Researcher: The target is mitochondrial succinate dehydrogenase assembly factor 2: FPNYKERQNEEPEDLKARLVYQSRKRGTLEIGLLLSTFASKFLPTMTDEQLKDYDQLINKPGNEWDLYYWIIGSKPTPDEFNTPVMTLLRTFAMNEQKELRITQPALEEK

The starting nanobody, numbered sequentially, is: QVQLQESGGGLVQAGGSLRLSCAASGSSISKHLMGWYRQAPGKQREFVAISYTGNIMYAGSVKGRFTISRDNAKNTVYLQMNSLEPEDTAVYYCNVIVGRNSYWGQGTQVTVSA

Modelled complex:
């Protein structure tokens, strides 16, 4: 059963609101913090094309940990998800990590 | 295929300024993600600045000193570097992402003397 179904004719503001909600509702704290802060900063100024790419990126993968591993570079990103929005997200994640925090979970992850 | 050519590097004293240019050919850059990265000897390539359709992000170490900008008529992206420090010494690379492909220039050397 696929977790992702592309919506048709969704209004741009409804799309943004849904993506903000979905960015906050992640299965792990690390992914939720990353996506919610990214969404707060960048979704307001994304084009419709960029919002569609972000939607697919956060909702289409079947394994949430794979998304995280692609972002931090522990696994290669599949071509399907290797979009400019992924680059923006990856850069944001690495830039935030350098400036804000190295936490105990980051030192202990496996 | 997109080709990128960086220029504007050189030797400058600390506190000085340089403007790097990255001329693109093979595709218009106007709607694509453009970035500047740098690599010091013995270190990994690191993020400096990204510009993507009104979204701009800088590395913390260069924020307030460096400015990324574009001239779409010349198909060129710039990096204005002010208040340069010896720690900014590196080869600077321009990057563009077109669809799923990432294109890089050959790099331009920036050396900041104390």
């Amino acid at each position: 059963f696929p977790n992702y179904k592309e919506r048709q004719n969704e209004e741009p503001e409804d799309l943004k609101a849904r993506l903000v909600y979905q960015s906050r509702k992640r299965g792990t704290l690390e992914i939720g913090l990353l996506l919610s802060t990214f969404a707060s900063k960048f979704l307001p100024t994304m084009t419709d094309e960029q919002l569609k790419d972000y939607d697919q990126l956060i909702n289409k993968p079947g394994n949430e940990w794979d998304l995280y591993y692609w972002i931090i570079g522990s696994k290669p990103t599949p071509d399907e998800f290797n979009t400019p929005v992924m680059t923006l997200l990856r850069t944001f994640a690495m830039n935030e990590q350098k400036e804000l925090r190295i936490t105990q979970p980051a030192l202990e992850e496996k | 295929q997109v080709q990128l050519q960086e220029s504007g590097g050189g030797l400058v004293q600390a506190g000085g300024s340089l403007r790097l240019s990255c001329a693109a050919s093979g595709s218009s850059i106007s709607k694509h993600l453009m970035g500047w990265y740098r690599q010091a000897p013995g270190k990994q390539r690191e993020f400096v600045a990204i510009s993507y359709t009104g979204n701009i992000m800088y590395a913390g170490s260069v924020k307030g000193r460096f400015t990324i900008s574009r001239d779409n008529a010349k198909n060129t992206v710039y990096l204005q570097m002010n208040s340069l420090e010896p720690e900014d010494t590196a080869v600077y690379y321009c990057n563009v992402i077109v669809g799923r492909n990432s294109y890089w220039g050959q790099g331009t050397q920036v050396t900041v003397s104390a």

Modeller: Every structure and effect on binding here is a computed prediction, not a measurement.

Researcher: Does I50R/N55Y push the binder's affinity up or down?

Modeller: Far down, the prediction says. In CDR2, I50 rests against target T91, while N55 touches target F42 and hydrogen-bonds to T45. The variant has no reliable placement. Both replacements are larger, so crowding is possible.

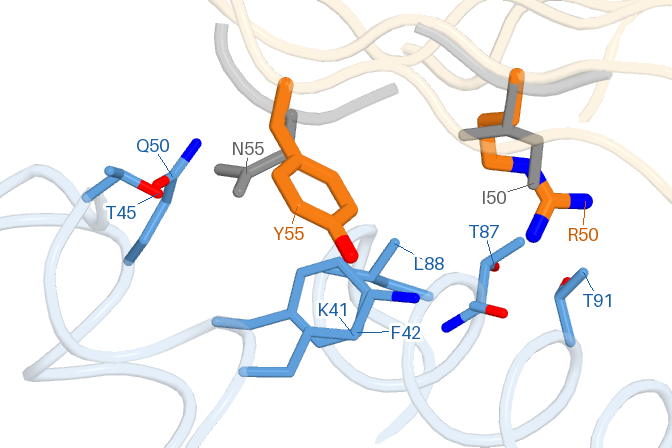
I50R/N55Y is overlaid on the earlier pose near target F42, T45 and T91, with old side chains gray, new ones orange and target residues blue. Only one of the repeated predictions is pictured each time, with dashes for its possible hydrogen bonds; the discussion ignores those that don't recur across predictions.

Researcher: Say whether M57D/G99Y raises binding.

Modeller: It doesn't; predicted binding falls sharply, and the pose becomes uncertain. Binder M57 lies against target F42, L88, T91, F92 and N95, a largely hydrophobic patch that probably suits aspartate poorly. G99, in CDR3, only grazes target N82, T83 and P84, but tyrosine's bulk there could also contribute.

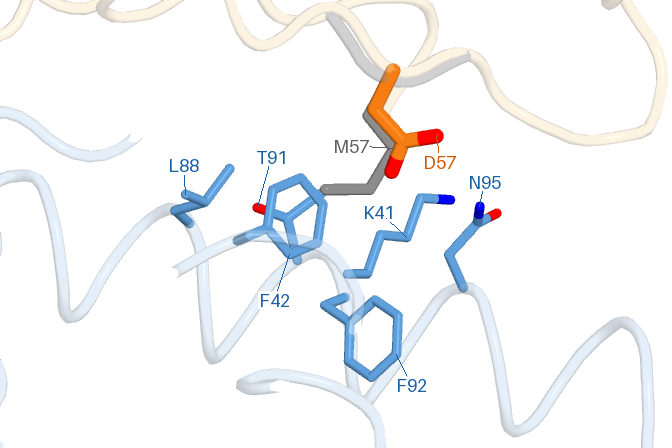
M57D is overlaid on the earlier pose beside target F42, L88, T91 and F92.

Researcher: What is the net effect of L33S/Y52Q?

Modeller: A large predicted loss. L33, in CDR1, meets target P84 and T87; Y52 lies against target P84 and Q50, hydrogen-bonding to the latter. No dependable pose emerges, perhaps because both substitutions remove nonpolar surface around that proline.

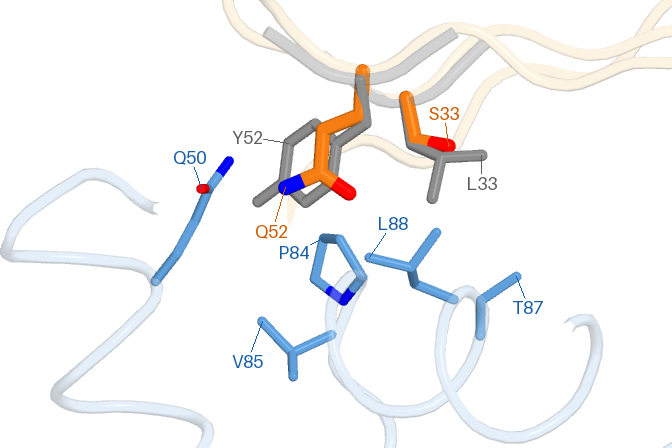
L33S/Y52Q is overlaid on the earlier pose near target Q50, P84 and T87.

Researcher: What's the verdict on I97Q/R100L?

Modeller: Favourable: predicted binding improves, making this the reference. In CDR3, I97 rests on target P84 and T87. Glutamine keeps the P84 contact and hydrogen-bonds to T87 and the backbone of N82 and T83. Leucine at 100 trades arginine's hydrogen bond to the target's D79 backbone for contact with N82 and T83. Glutamine's bonds may explain the gain, though the substitutions come together.

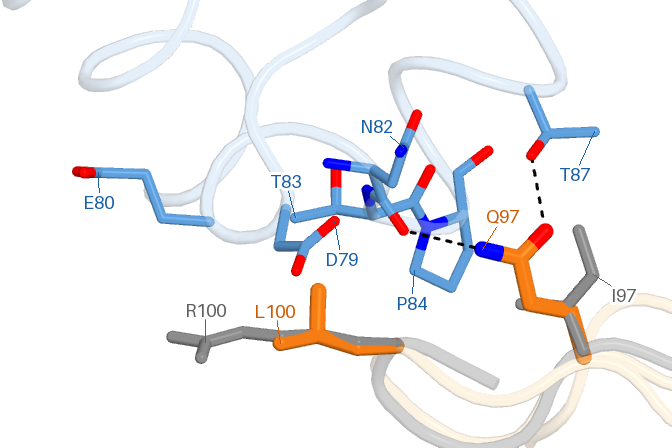
I97Q/R100L is shown with target D79, N82, T83, P84 and T87.

Researcher: Is N55L/Q97N an upgrade?

Modeller: No, a steep predicted downgrade, with no trustworthy pose. Leucine cannot make N55's hydrogen bond to target T45. Asparagine retains Q97's amide but is a carbon shorter, so it may not reach the same partners.

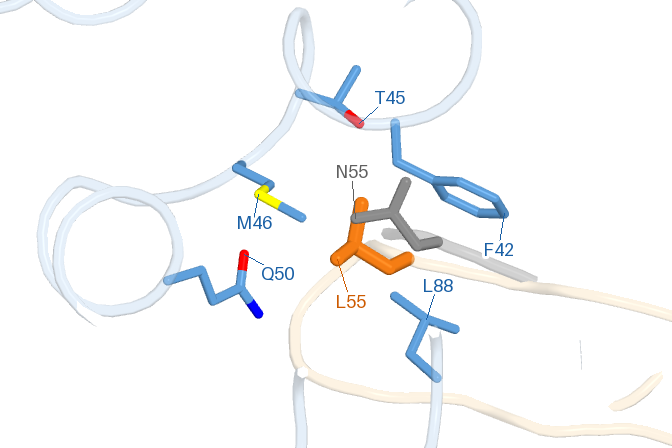
N55L is shown near target F42, T45 and M46.

Researcher: Would G54L/S102Q outcompete the reference for the target?

Modeller: Yes, it is predicted to, and it becomes the reference. Neither original residue touches the target consistently. Now L54, in CDR2, leans on target T45, and Q102, in CDR3, brushes target T87. Extending the interface's edge may be what helps.

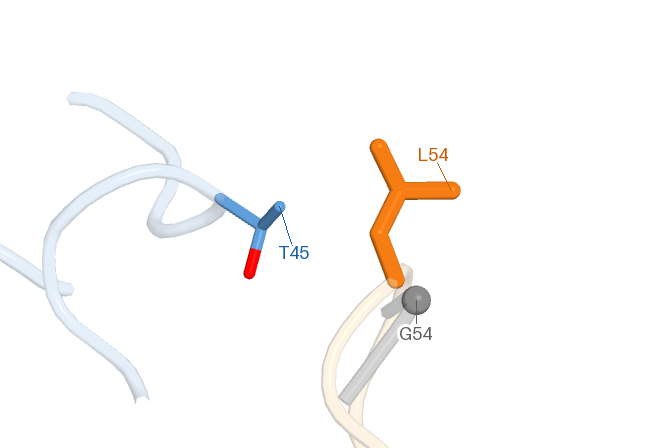
G54L is shown beside target T45.

Researcher: Does A59Y/Q97L move affinity up or down?

Modeller: Sharply down in the prediction, and the placement is unresolved. Binder A59 only skims target N95, and tyrosine is much bulkier. Leucine forfeits Q97's hydrogen bonds to target N82 and T87, but the starting isoleucine holds a pose without them, so shape may matter too.

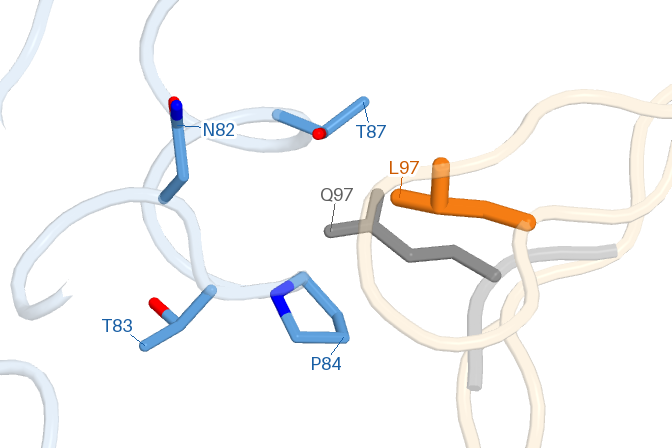
Q97L is shown with target N82, T83, P84 and T87.

Researcher: Tell me whether Y58E/G99S raises binding.

Modeller: It doesn't; predicted binding is about flat, so the reference stays. Binder position 58 hydrogen-bonds to target N95 through its backbone, which glutamate preserves. S99 grazes target N82, T83 and P84 as glycine does, and binder Y52 adds contact with target V85.

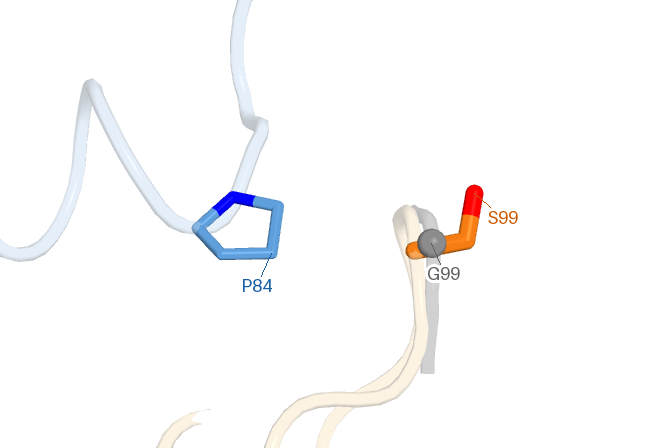
G99S is shown beside target P84.

Researcher: What is the net effect of I50T/Q97Y?

Modeller: A heavy predicted loss, without a credible pose. Threonine offers target T91 less hydrocarbon than isoleucine does, and a tyrosine ring may fit badly where Q97 bonds to target N82 and T87. Either could be responsible.

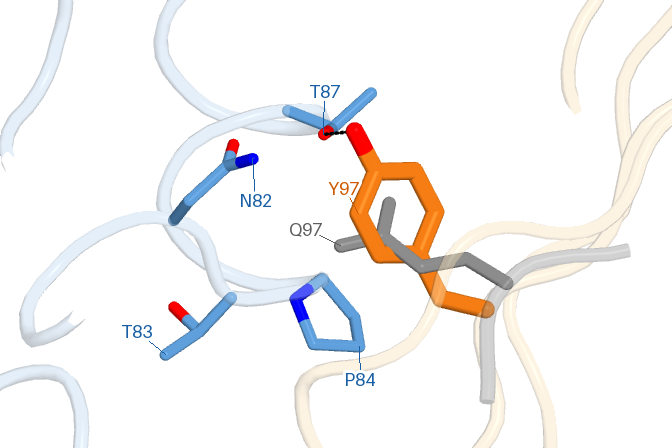
Q97Y is shown with target N82, T83, P84 and T87.

Researcher: What's the verdict on N55I/L100R?

Modeller: Favourable, with stronger predicted binding; this is now the reference. Position 55 gives up its hydrogen bond to target T45 and nestles against hydrophobic F42, M46 and L88. Binder L33 and Y52 also reach that leucine. The restored R100 moves from target N82 and T83 to acidic D79 and E80, forming a salt bridge with D79. Both changes plausibly help.

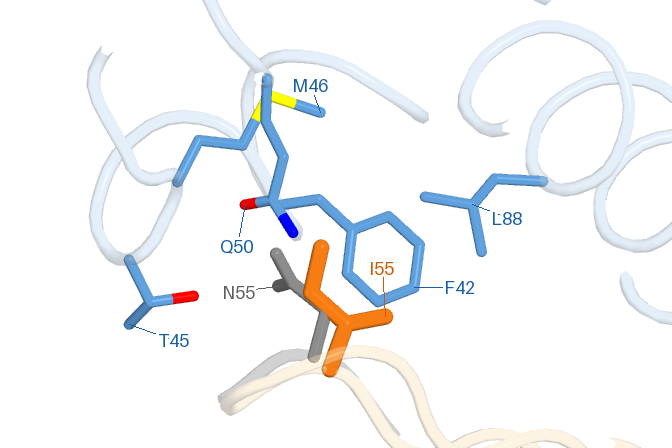
N55I is shown among target F42, T45, M46 and L88.

Researcher: Is I50K/M57D an upgrade?

Modeller: No, a major predicted downgrade. K50 still touches target T91. D57 forms a salt bridge with target K41 and keeps F42, but loses methionine's contacts with L88, T91 and F92. Binder L54 leaves target T45, and binder K63 nears the like-charged K41. The salt bridge apparently cannot repay those costs.

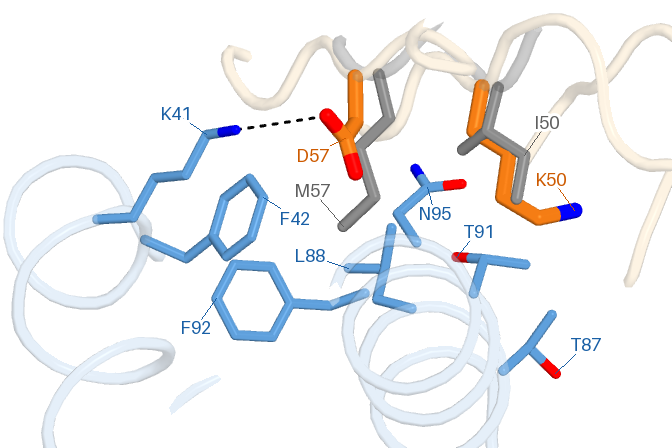
I50K/M57D is shown with target K41, F42, L88, T91 and F92.

Researcher: Would Y52N/I55L outcompete the reference?

Modeller: No, it is expected to lose badly. Y52 covers target Q50, P84 and L88, whereas asparagine scarcely reaches Q50 and L88. L55 keeps target F42 but loses M46 and L88, and binder T53's hydrogen bond to Q50 disappears. The ring may support this whole stretch of CDR2.

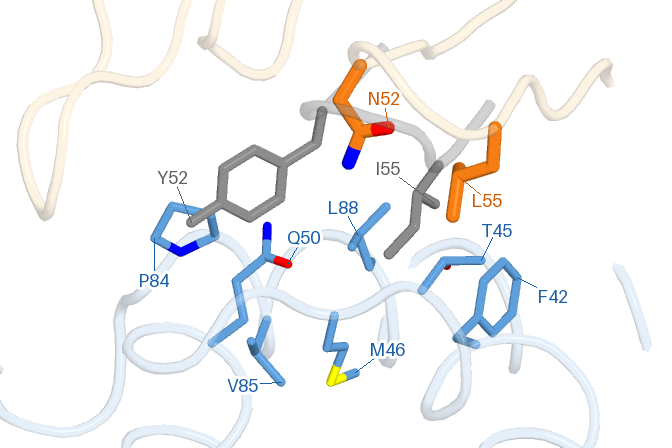
Y52N/I55L is shown with target F42, M46, Q50, P84 and L88.

Researcher: Does I55L/R100Y push affinity up or down?

Modeller: Neither direction, the prediction suggests, so the reference stands. L55 keeps isoleucine's partners and adds target T45 and Q50, although binder L33 and Y52 lose L88, and L54 loses T45. Y100 lies along target D79, E80 and N82 without the salt bridge. Leucine seems acceptable at 55, which points toward Q97N and Y52N in its earlier pairings.

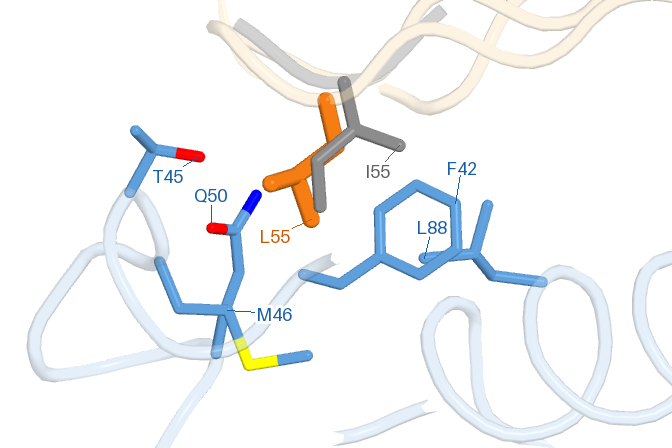
I55L is shown among target F42, T45, M46, Q50 and L88.

Researcher: Say whether I50L/R100Y raises binding.

Modeller: It doesn't; computed binding is roughly level. L50 stays hydrophobic, keeping target T91 and adding L88. Y100 contacts target D79, E80 and T83, again suggesting that the salt bridge is dispensable. The reference is unchanged.

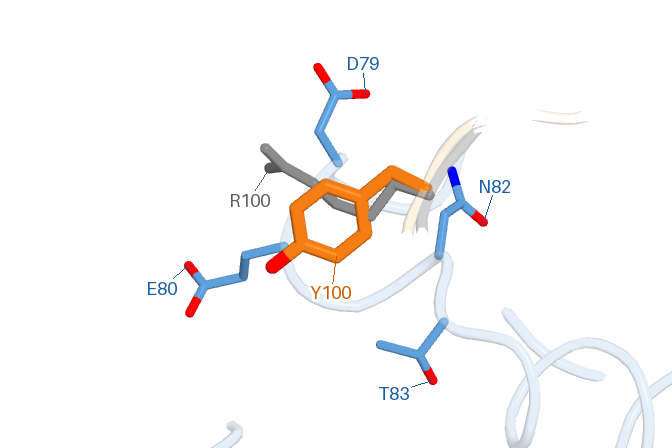
R100Y is shown with target D79, E80, N82 and T83.

Researcher: What is the net effect of L54E/G99S?

Modeller: Essentially none is predicted, and neither is kept. E54 touches target T45 more lightly than leucine, S99 again skims target N82, T83 and P84, and binder R100 gains a hydrogen bond to the target's E80 backbone. Leucine itself seems unnecessary at 54.

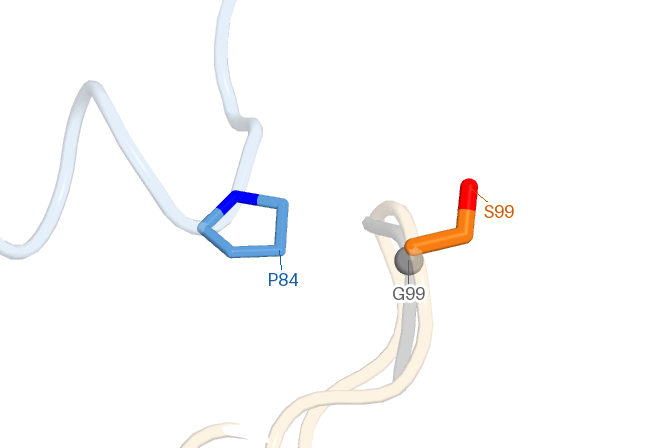
G99S is shown next to target P84.

Researcher: What's the verdict on M57W/A59N?

Modeller: Neutral: predicted binding hardly changes, so the reference holds. Tryptophan keeps methionine's hydrophobic contacts and adds target K41 and N95, while N59 brushes target N95 and K98. Binder Q102 gains a hydrogen bond to target T87, but L33, Y52 and I55 all lose target L88. These shifts may cancel.

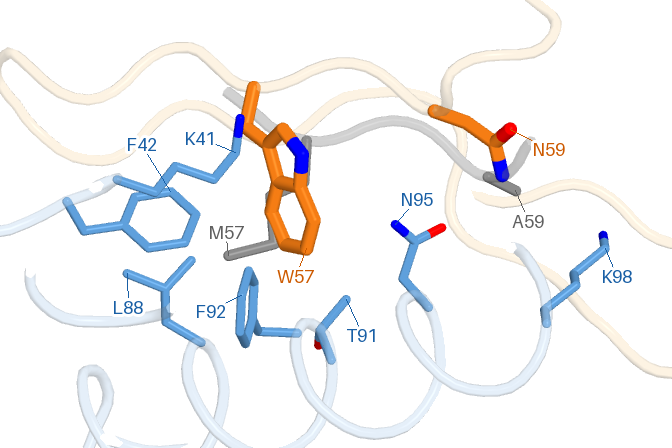
M57W/A59N is shown with target K41, F42, L88, F92, N95 and K98.

Researcher: Is L54Y/A59P an upgrade?

Modeller: No, more of a predicted sidegrade. Y54 has slighter contact with target T45 than leucine, and P59 skims target N95 as alanine does. Both positions look peripheral.

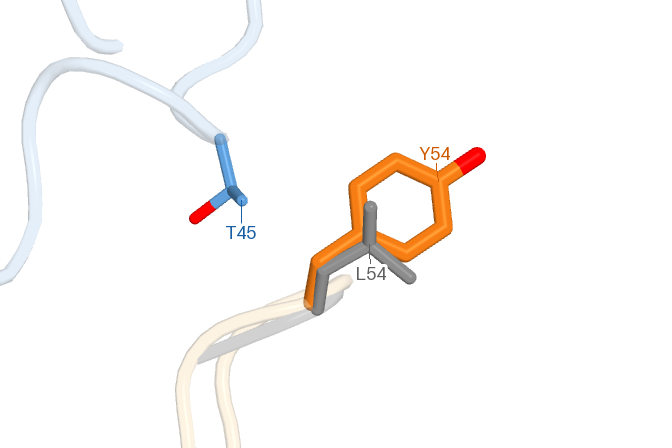
L54Y is shown beside target T45.

Researcher: Which design comes out best?

Modeller: The one carrying G54L/N55I/I97Q/S102Q, with a confidently modelled interface and far better predicted binding than the start: QVQLQESGGGLVQAGGSLRLSCAASGSSISKHLMGWYRQAPGKQREFVAISYTLIIMYAGSVKGRFTISRDNAKNTVYLQMNSLEPEDTAVYYCNVQVGRNQYWGQGTQVTVSA

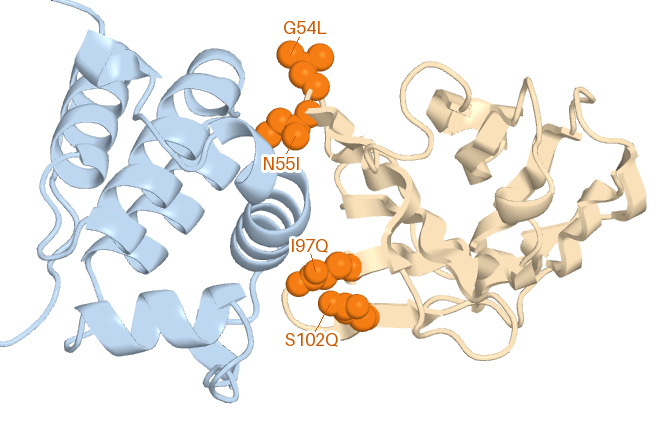
The final complex shows the target in pale blue, the binder in pale orange and side chains differing from the start as orange spheres.

Researcher: What does this target want from a binder?

Modeller: The predictions favor hydrophobic side chains over target F42, M46, L88, T91 and F92: isoleucine or leucine at binder 50 and 55, and methionine or tryptophan at 57. They favor keeping L33 and Y52 around target P84, with glutamine at 97 hydrogen-bonding to target T87 and the nearby backbone. Binder F47 and T53, never varied, hold contacts with target T91 and Q50 respectively.

Arginine or tyrosine serves at 100, and 54, 58, 59 and 99 accept some variation. Designs fare much worse with charged or polar residues at 50, aspartate at 57, smaller polar residues at 33 or 52, or asparagine, leucine or tyrosine at 97. Every substitution comes paired with another, so these individual preferences remain inferences.